Mutating a minibinder against an Achromobacter DUF1963 protein

The target is a DUF1963 domain-containing protein from Achromobacter, possibly a single domain of it.

Target sequence: METQELGANAAGGPDGEPFNLRASSYFLLQAEHCCTACGQASRVYALAVPPGHESTEADLDLDDIDADSPGLDAQAFRDWLFSPARWQAIDGPAMISSIRALSPSVAHALRALAPRFRPNPERGGQWSNFCEHCDAPIWDGALFPTPGQAFCPRDAEAASHIAARPVDAPFEAYFGMCWTDSYRNKWPLFSRMGYDCAEDE

Starting binder sequence: SRREYKDRVIELARDLIRELEGGFPLMPPVDRYRRRLILKLEDYIDFIPYMDEPEDFKRDFVEKAEEAIEKLKEFA

This is the structural model for those sequences.
């Protein structure tokens, strides 16, 4: 049987790789960030997915393979590698960053909703925010990992300033980093989006 | 992300390197997996200075990740 090459042409992933994340819906988040290049506040965007989103990253966990089969057995490892990619449902919500590909339908929607969130040639085509005042690229490292950043609110009040737009449409992406409910300062934001929160303070 | 997840990505890379050094053929699905591990490790190297981890863990992780990336890239 001959498979279509749609995955190579339509996937949009780096080096022709398929997507590693899918969900039935998503949120487009908007926050403010003080641009380090010009000093002005710029709108910045992020994408969040609900509990039950699926990822192939969990299926690459060799600890699971080791638990069910000898992980050092070359034949078992080969059998695992050539199996279809196993999509695993993730129980919690996530924001994603280091996005290398978005499906064409998502990319099209973002052209209208977040025009300054687009592929950045200086980062290998990763989707990046650009300052609305000076068009300088804004790196994800300035937005997600550190408490107090635009998408890392310290508390519920800070989270209340992040706008969340629901999008009831399929979502597919190739992401590099995710920011989950294990970051407690993100819980108030996920609750506002109607996503389940496992623990409250 | 969590420290244990980062350690797991290192071990996945080392397991693949071991298989490839042992002569496991670099067929297209294996080559895609190799490239995905390289990208994941590069992303972690970019972000780890900003994560809330001890400095000795960060230094050790970067050293291991750079070594794994170098070895993975050597396979054609």
């Amino acid at each position: 049987m001959e498979t279509q090459e749609l995955g190579a042409n339509a996937a949009g992933g780096p080096d022709g790789e398929p997507f590693n994340l899918r969900a039935s819906s998503y949120f487009l988040l908007q926050a403010e960030h003080c641009c380090t290049a010009c000093g002005q506040a710029s709108r910045v965007y992020a994408l969040a997915v609900p509990p039950g989103h699926e990822s192939t990253e969990a299926d690459l966990d060799l600890d699971d393979i080791d638990a069910d089969s000898p992980g050092l057995d070359a034949q078992a490892f080969r059998d695992w590698l050539f199996s279809p990619a196993r999509w695993q449902a993730i129980d919690g919500p996530a924001m994603i960053s280091s996005i290398r590909a978005l499906s064409p339908s998502v990319a099209h929607a973002l052209r209208a909703l977040a025009p300054r969130f687009r592929p950045n040639p200086e980062r290998g085509g990763q989707w990046s925010n650009f300052c609305e005042h000076c068009d300088a690229p804004i790196w994800d490292g300035a937005l997600f990992p550190t408490p107090g950043q635009a998408f890392c609110p310290r508390d519920a009040e800070a989270a209340s300033h992040i706008a969340a737009r629901p999008v009831d449409a399929p979502f597919e992406a190739y992401f590099g980093m995710c920011w989950t409910d294990s970051y407690r300062n993100k819980w108030p934001l996920f609750s506002r989006m109607g996503y389940d929160c496992a623990e409250d303070e | 992300s969590r420290r244990e997840y980062k350690d797991r990505v290192i071990e996945l890379a080392r397991d693949l390197i071991r298989e490839l050094e042992g002569g496991f053929p670099l067929m297209p699905p294996v080559d895609r997996y190799r490239r995905r591990l390289i990208l994941k490790l590069e992303d972690y190297i970019d972000f780890i200075p900003y994560m809330d981890e001890p400095e000795d863990f960060k230094r050790d992780f970067v050293e291991k990740a750079e070594e794994a990336i170098e070895k993975l890239k050597e396979f054609a």

All structures and binding effects described here are predicted by computation, and none has been measured.

Design 1. R2H mutates an arginine at the start of the binder's first helix that only grazes target S182. Predicted binding is essentially unchanged, so the starting sequence remains the baseline. The histidine rests against target D181, and binder F47 picks up target P145, but these contacts appear to add little.

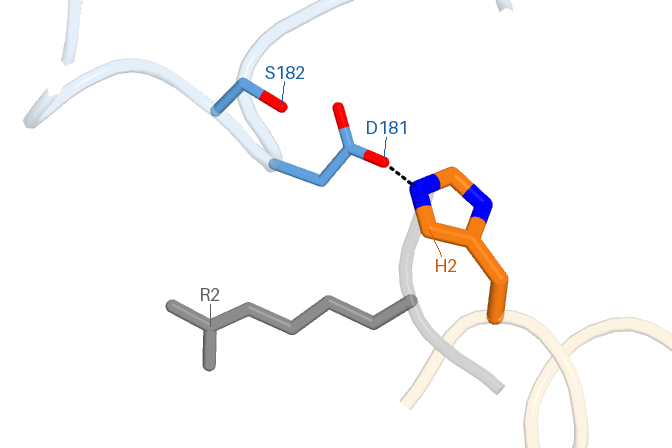
R2H beside target D181 and S182, with the old side chain in gray, the new one in orange and target residues in blue. The close-ups each come from a single predicted structure, whose polar contacts are dashed; the text goes by what most predictions agree on, which may be fewer bonds.

Design 2. D46I replaces an aspartate in the binder's second helix that lies at the edge of contact with target R123 and W139. The mutation is expected to hurt badly and is dropped. The binder can no longer be placed with confidence, so there are no new contacts to interpret. Losing a negative charge near R123 is one possible cause.

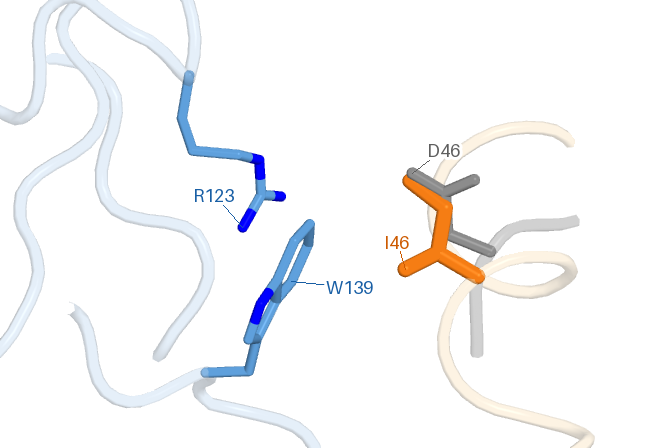
D46I with target R123 and W139.

Design 3. E11I changes a first-helix glutamate that has no lasting contact with the target. The design is predicted to bind about as well as the baseline, which stays. The isoleucine just brushes target A67, probably burying too little surface to matter. Elsewhere, binder R36 trades its salt bridge with target E57 for one with target D15.

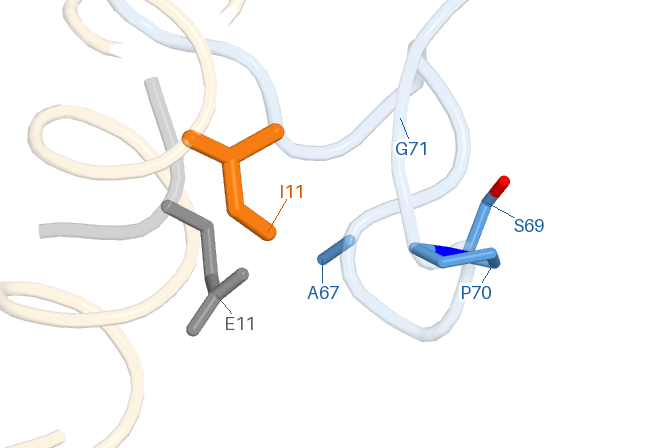
E11I near target A67, S69, P70 and G71.

Design 4. V30W enlarges a second-helix valine that sits against target L81 and F82. This is predicted to destabilize the complex and is not kept. The tryptophan only skims target A74 and R78, and the binder shifts, taking its L16 and E19 off target F77 and its F24 off target R78. The indole ring seems too bulky for the space that valine fills.

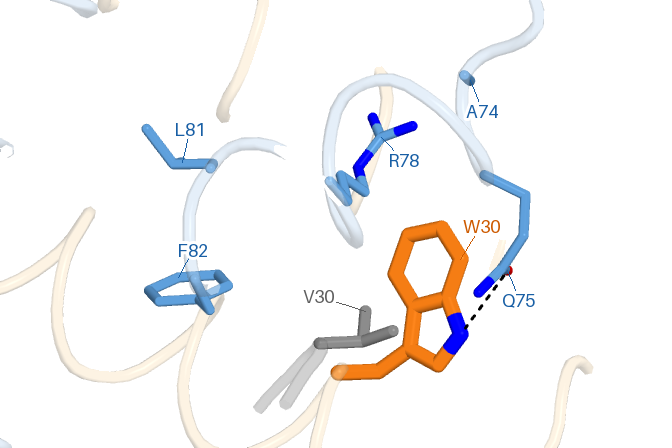
V30W with target A74, Q75, R78, L81 and F82.

Design 5. P29G removes the neighboring proline, whose ring leans on target F82. The expected effect is neutral, and the baseline is unchanged. Glycine hardly reaches target L81 and F82, and the binder moves, again giving up its contacts with target F77 and R78. This time, however, binder R32 hydrogen-bonds to the backbone of target L81 and S83, which may offset the loss.

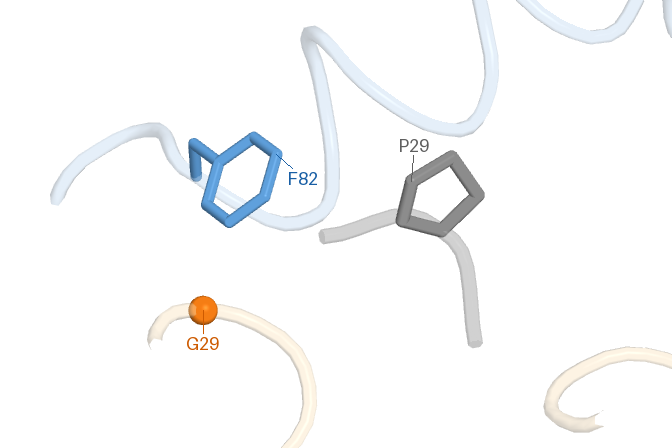
P29G near target F82, with the old binder superimposed on the new pose.

Design 6. L39D puts an acid in place of a second-helix leucine that lies against target P14 and R100. The mutation is predicted to boost binding, and this design becomes the baseline. The aspartate forms a salt bridge and a backbone hydrogen bond with R100, and also hydrogen-bonds to target Y174. Leucine could only touch the arginine, whereas a carboxylate complements its charge, which likely explains the gain.

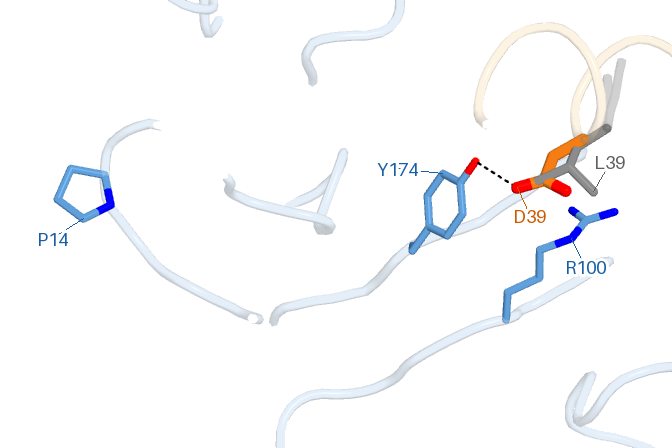
L39D with target P14, R100 and Y174.

Design 7. E42R reverses the charge of a second-helix glutamate in marginal contact with target R100. The design is predicted to bind more weakly than the L39D baseline and is discarded. The new arginine also stays at the fringe of R100, while the binder shifts and its L12, L16 and F24 lose target L62, F77 and R78, respectively. Repulsion between the arginines is a plausible cause: a residue need not be tightly packed for its charge to matter.

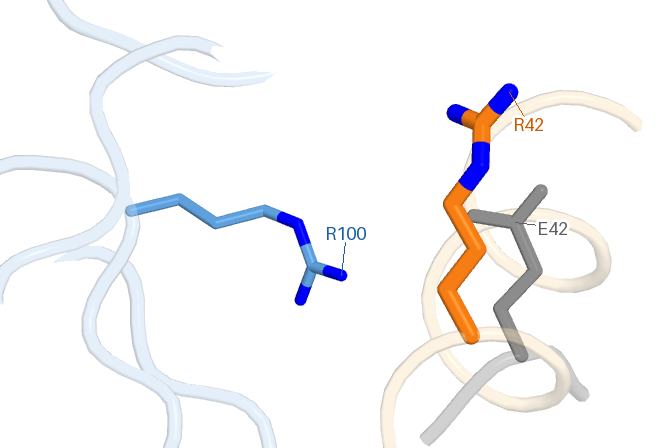
E42R beside target R100.

Design 8. R36W swaps out a second-helix arginine that, in the baseline, hydrogen-bonds to target T56. The swap is expected to hurt, so the arginine stays. Tryptophan settles against target A58 and L60, but the hydrogen bond is gone, and the binder's L12, L16 and F24 again lose their partners as the pose changes. A flexible, charged side chain probably fits here more easily than a rigid ring.

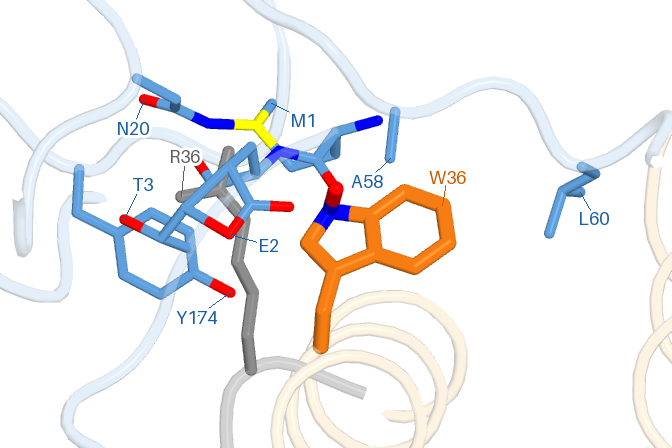
R36W with target residues including N20, A58, L60 and Y174.

Design 9. D15E lengthens a first-helix aspartate of the binder that scarcely reaches target L72. The design is predicted to bind more tightly, making L39D+D15E the baseline. The glutamate lies against target F77, although binder Y33 loses its own contact with that ring. The extra methylene may supply useful reach, and glutamate generally favors a helix more than aspartate does.

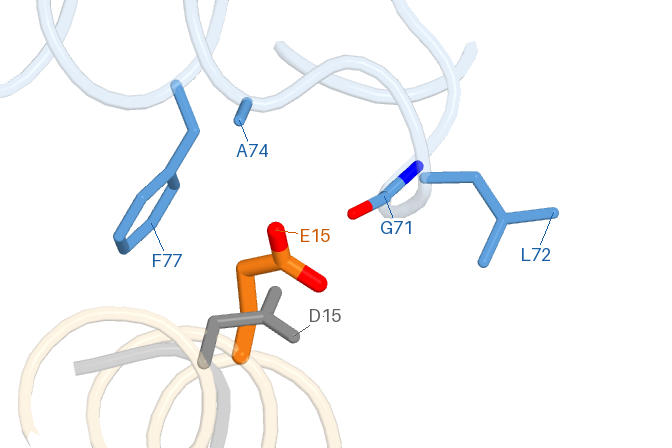
D15E with target G71, L72, A74 and F77.

Design 10. D39W returns to binder position 39, where the aspartate pairs with target R100 and hydrogen-bonds to target Y174. This mutation is predicted to diminish binding sharply, and D39 is retained. Tryptophan spreads across target G12, G13, P14, R100 and Y174, but the salt bridge and hydrogen bond vanish. The binder also moves, pulling its L12 off target L60 and L62 and its E15 off target F77. Taken with the original leucine, this suggests that the site values a negative charge above hydrophobic coverage.

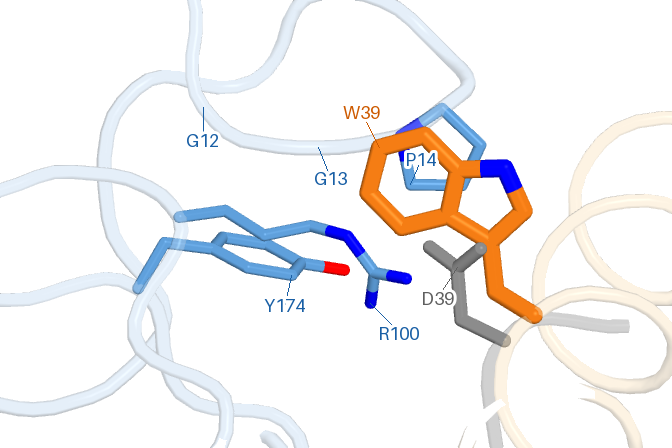
D39W with target G12, G13, P14, R100 and Y174.

Design 11. L12M alters a first-helix leucine nestled against target L60, L62 and W80. The resulting design is predicted to bind worse and is set aside. Methionine keeps L60 and L62 and reaches target I65, but loses W80. The branched leucine may match this hydrophobic patch better than a longer, more flexible chain does.

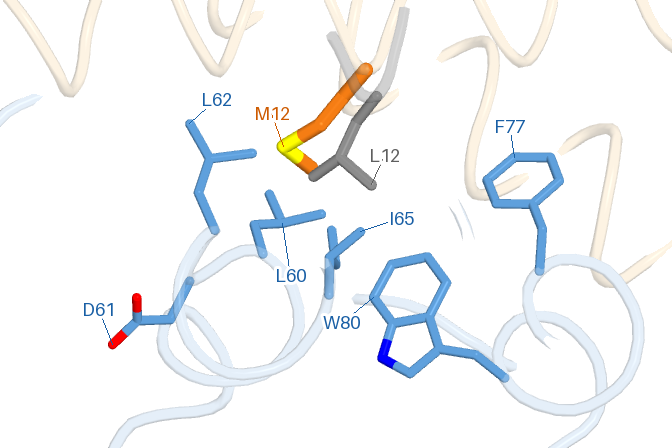
L12M among target L60, D61, L62, I65, F77 and W80.

Design 12. E11R reverses the charge at binder position 11, where the glutamate still has no regular partner on the target. Predicted binding hardly moves, and the baseline remains L39D+D15E. Arginine finds no regular partner either, and binder L12 slips off target L60 without evident cost. Acidic, hydrophobic and basic residues all fare alike here, as would be expected outside the interface.

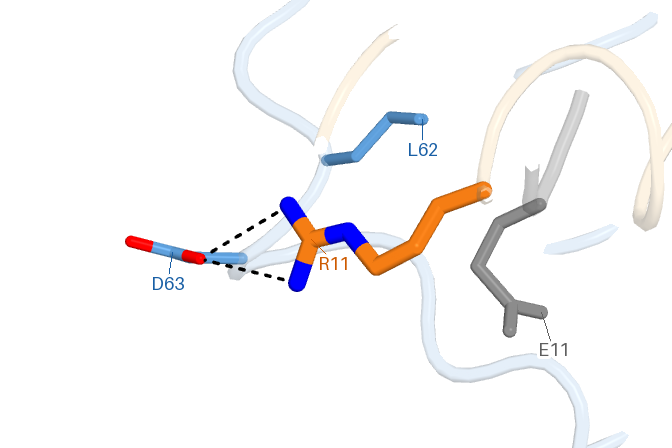
E11R near target L62 and D63.

Design 13. D46E extends the binder's aspartate 46, which in the current baseline forms a salt bridge with target R123. The mutation is predicted to stabilize the complex and is carried forward, giving L39D+D15E+D46E. Glutamate preserves the salt bridge while also lying against target W139 and hydrogen-bonding to it. As the pose adjusts, binder F47 gains W139, binder Y50 makes a backbone hydrogen bond with target T146, and binder M51 meets target W179. These gains apparently outweigh the contacts that binder L12, E15 and Y33 lose with target L62, F77 and L60, respectively. Unlike isoleucine, glutamate keeps the charge, and its added length probably lets it engage both R123 and W139.

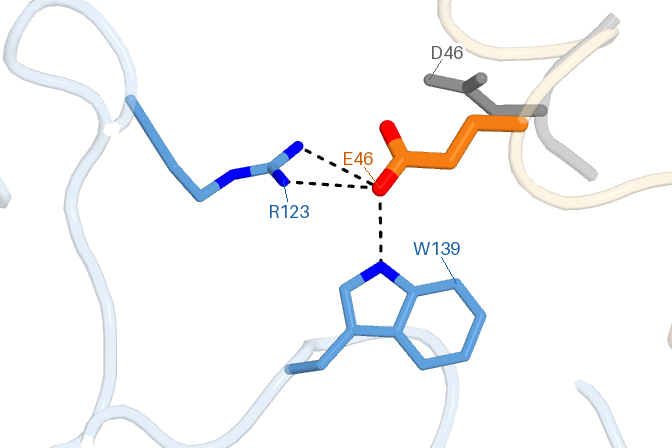
D46E with target R123 and W139.

Design 14. L16A trims a first-helix leucine that rests on target F77. The design is predicted to bind much more weakly, so the leucine is kept. Alanine makes no lasting target contact, and the binder shifts, breaking the hydrogen bonds from its R36 to the backbone of target E17 and from its E46 to target W139. The leucine likely anchors the binder on F77, and may also support the packing between the binder's own helices.

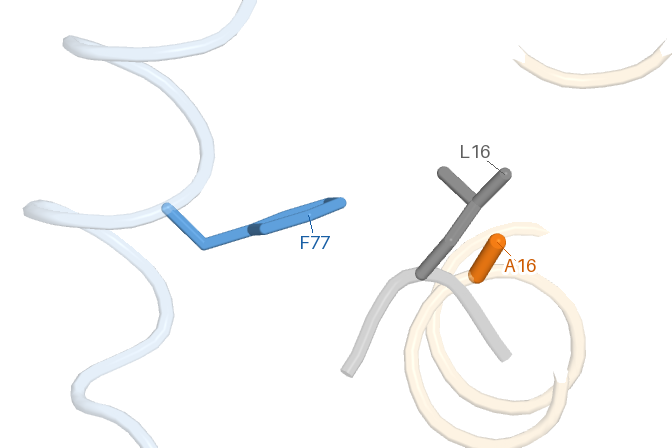
L16A beside target F77.

Design 15. R2Y revisits the binder's arginine 2, which now touches target D181 and S182 and hydrogen-bonds to the D181 backbone. The mutation is expected neither to help nor to hurt, and it is not adopted. Tyrosine is modelled in a different spot, hydrogen-bonding to target H53 and touching residues that include target A58, I90, F175 and C178. These contacts do not explain the flat outcome, but they show that a busier interface is no guarantee of tighter predicted binding.

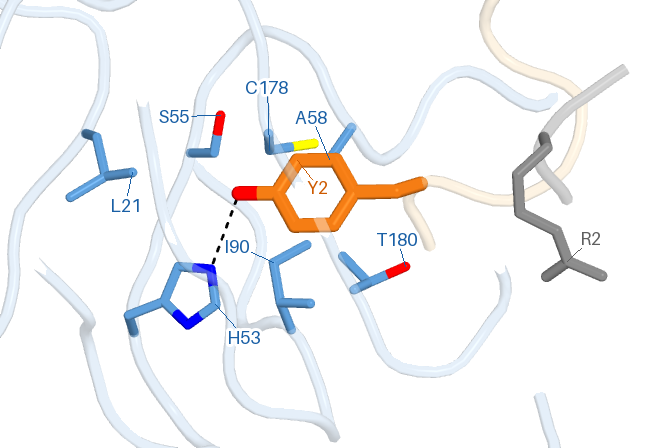
R2Y with target residues including H53, A58, I90 and C178, with the old binder superimposed on the new pose.

The best design overall is L39D+D15E+D46E. It is predicted to bind far better than the starting binder, and its interface is modelled with confidence.

Final binder sequence: SRREYKDRVIELARELIRELEGGFPLMPPVDRYRRRLIDKLEDYIEFIPYMDEPEDFKRDFVEKAEEAIEKLKEFA

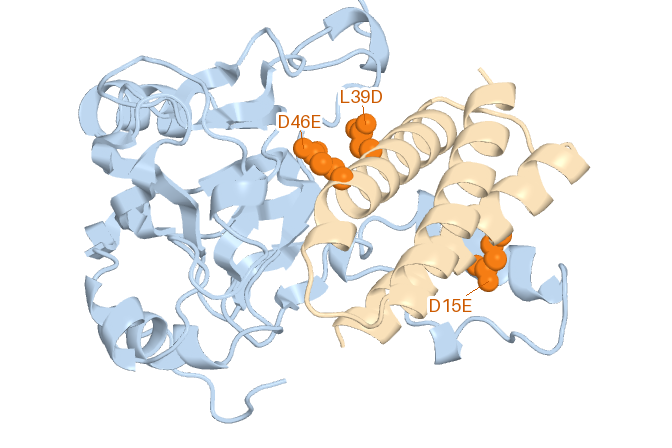
The final complex, with the target in pale blue, the binder in pale orange and the mutated side chains as orange spheres.

Against this target, the predictions favor acidic residues along the binder's second helix, facing the target's arginines. Position 39 prefers aspartate, which engages target R100 and Y174, and position 46 prefers glutamate, which reaches target R123 and W139. Binder D43 also pairs with R100. Nearby, binder Y44, F47, Y50 and M51 cover a surface formed by target W139, P145, M177 and W179, although none of these four binder residues, nor D43, was mutated.

The other main contact is hydrophobic, around target F77, W80, L81 and F82, which binder L16, P29, V30 and Y33 help to cover. The predictions favor keeping leucine at binder positions 12 and 16, valine at 30 and arginine at 36. They also favor glutamate over aspartate at 15, though neither E15 nor L12 holds a steady target contact in the final model. Positions 2, 11 and 29 tolerate the substitutions tried without gaining from them. The changes to avoid are tryptophan at 30, 36 or 39, arginine at 42, methionine at 12, and especially shrinking L16 or trading the acid at 39 or 46 for a hydrophobic side chain.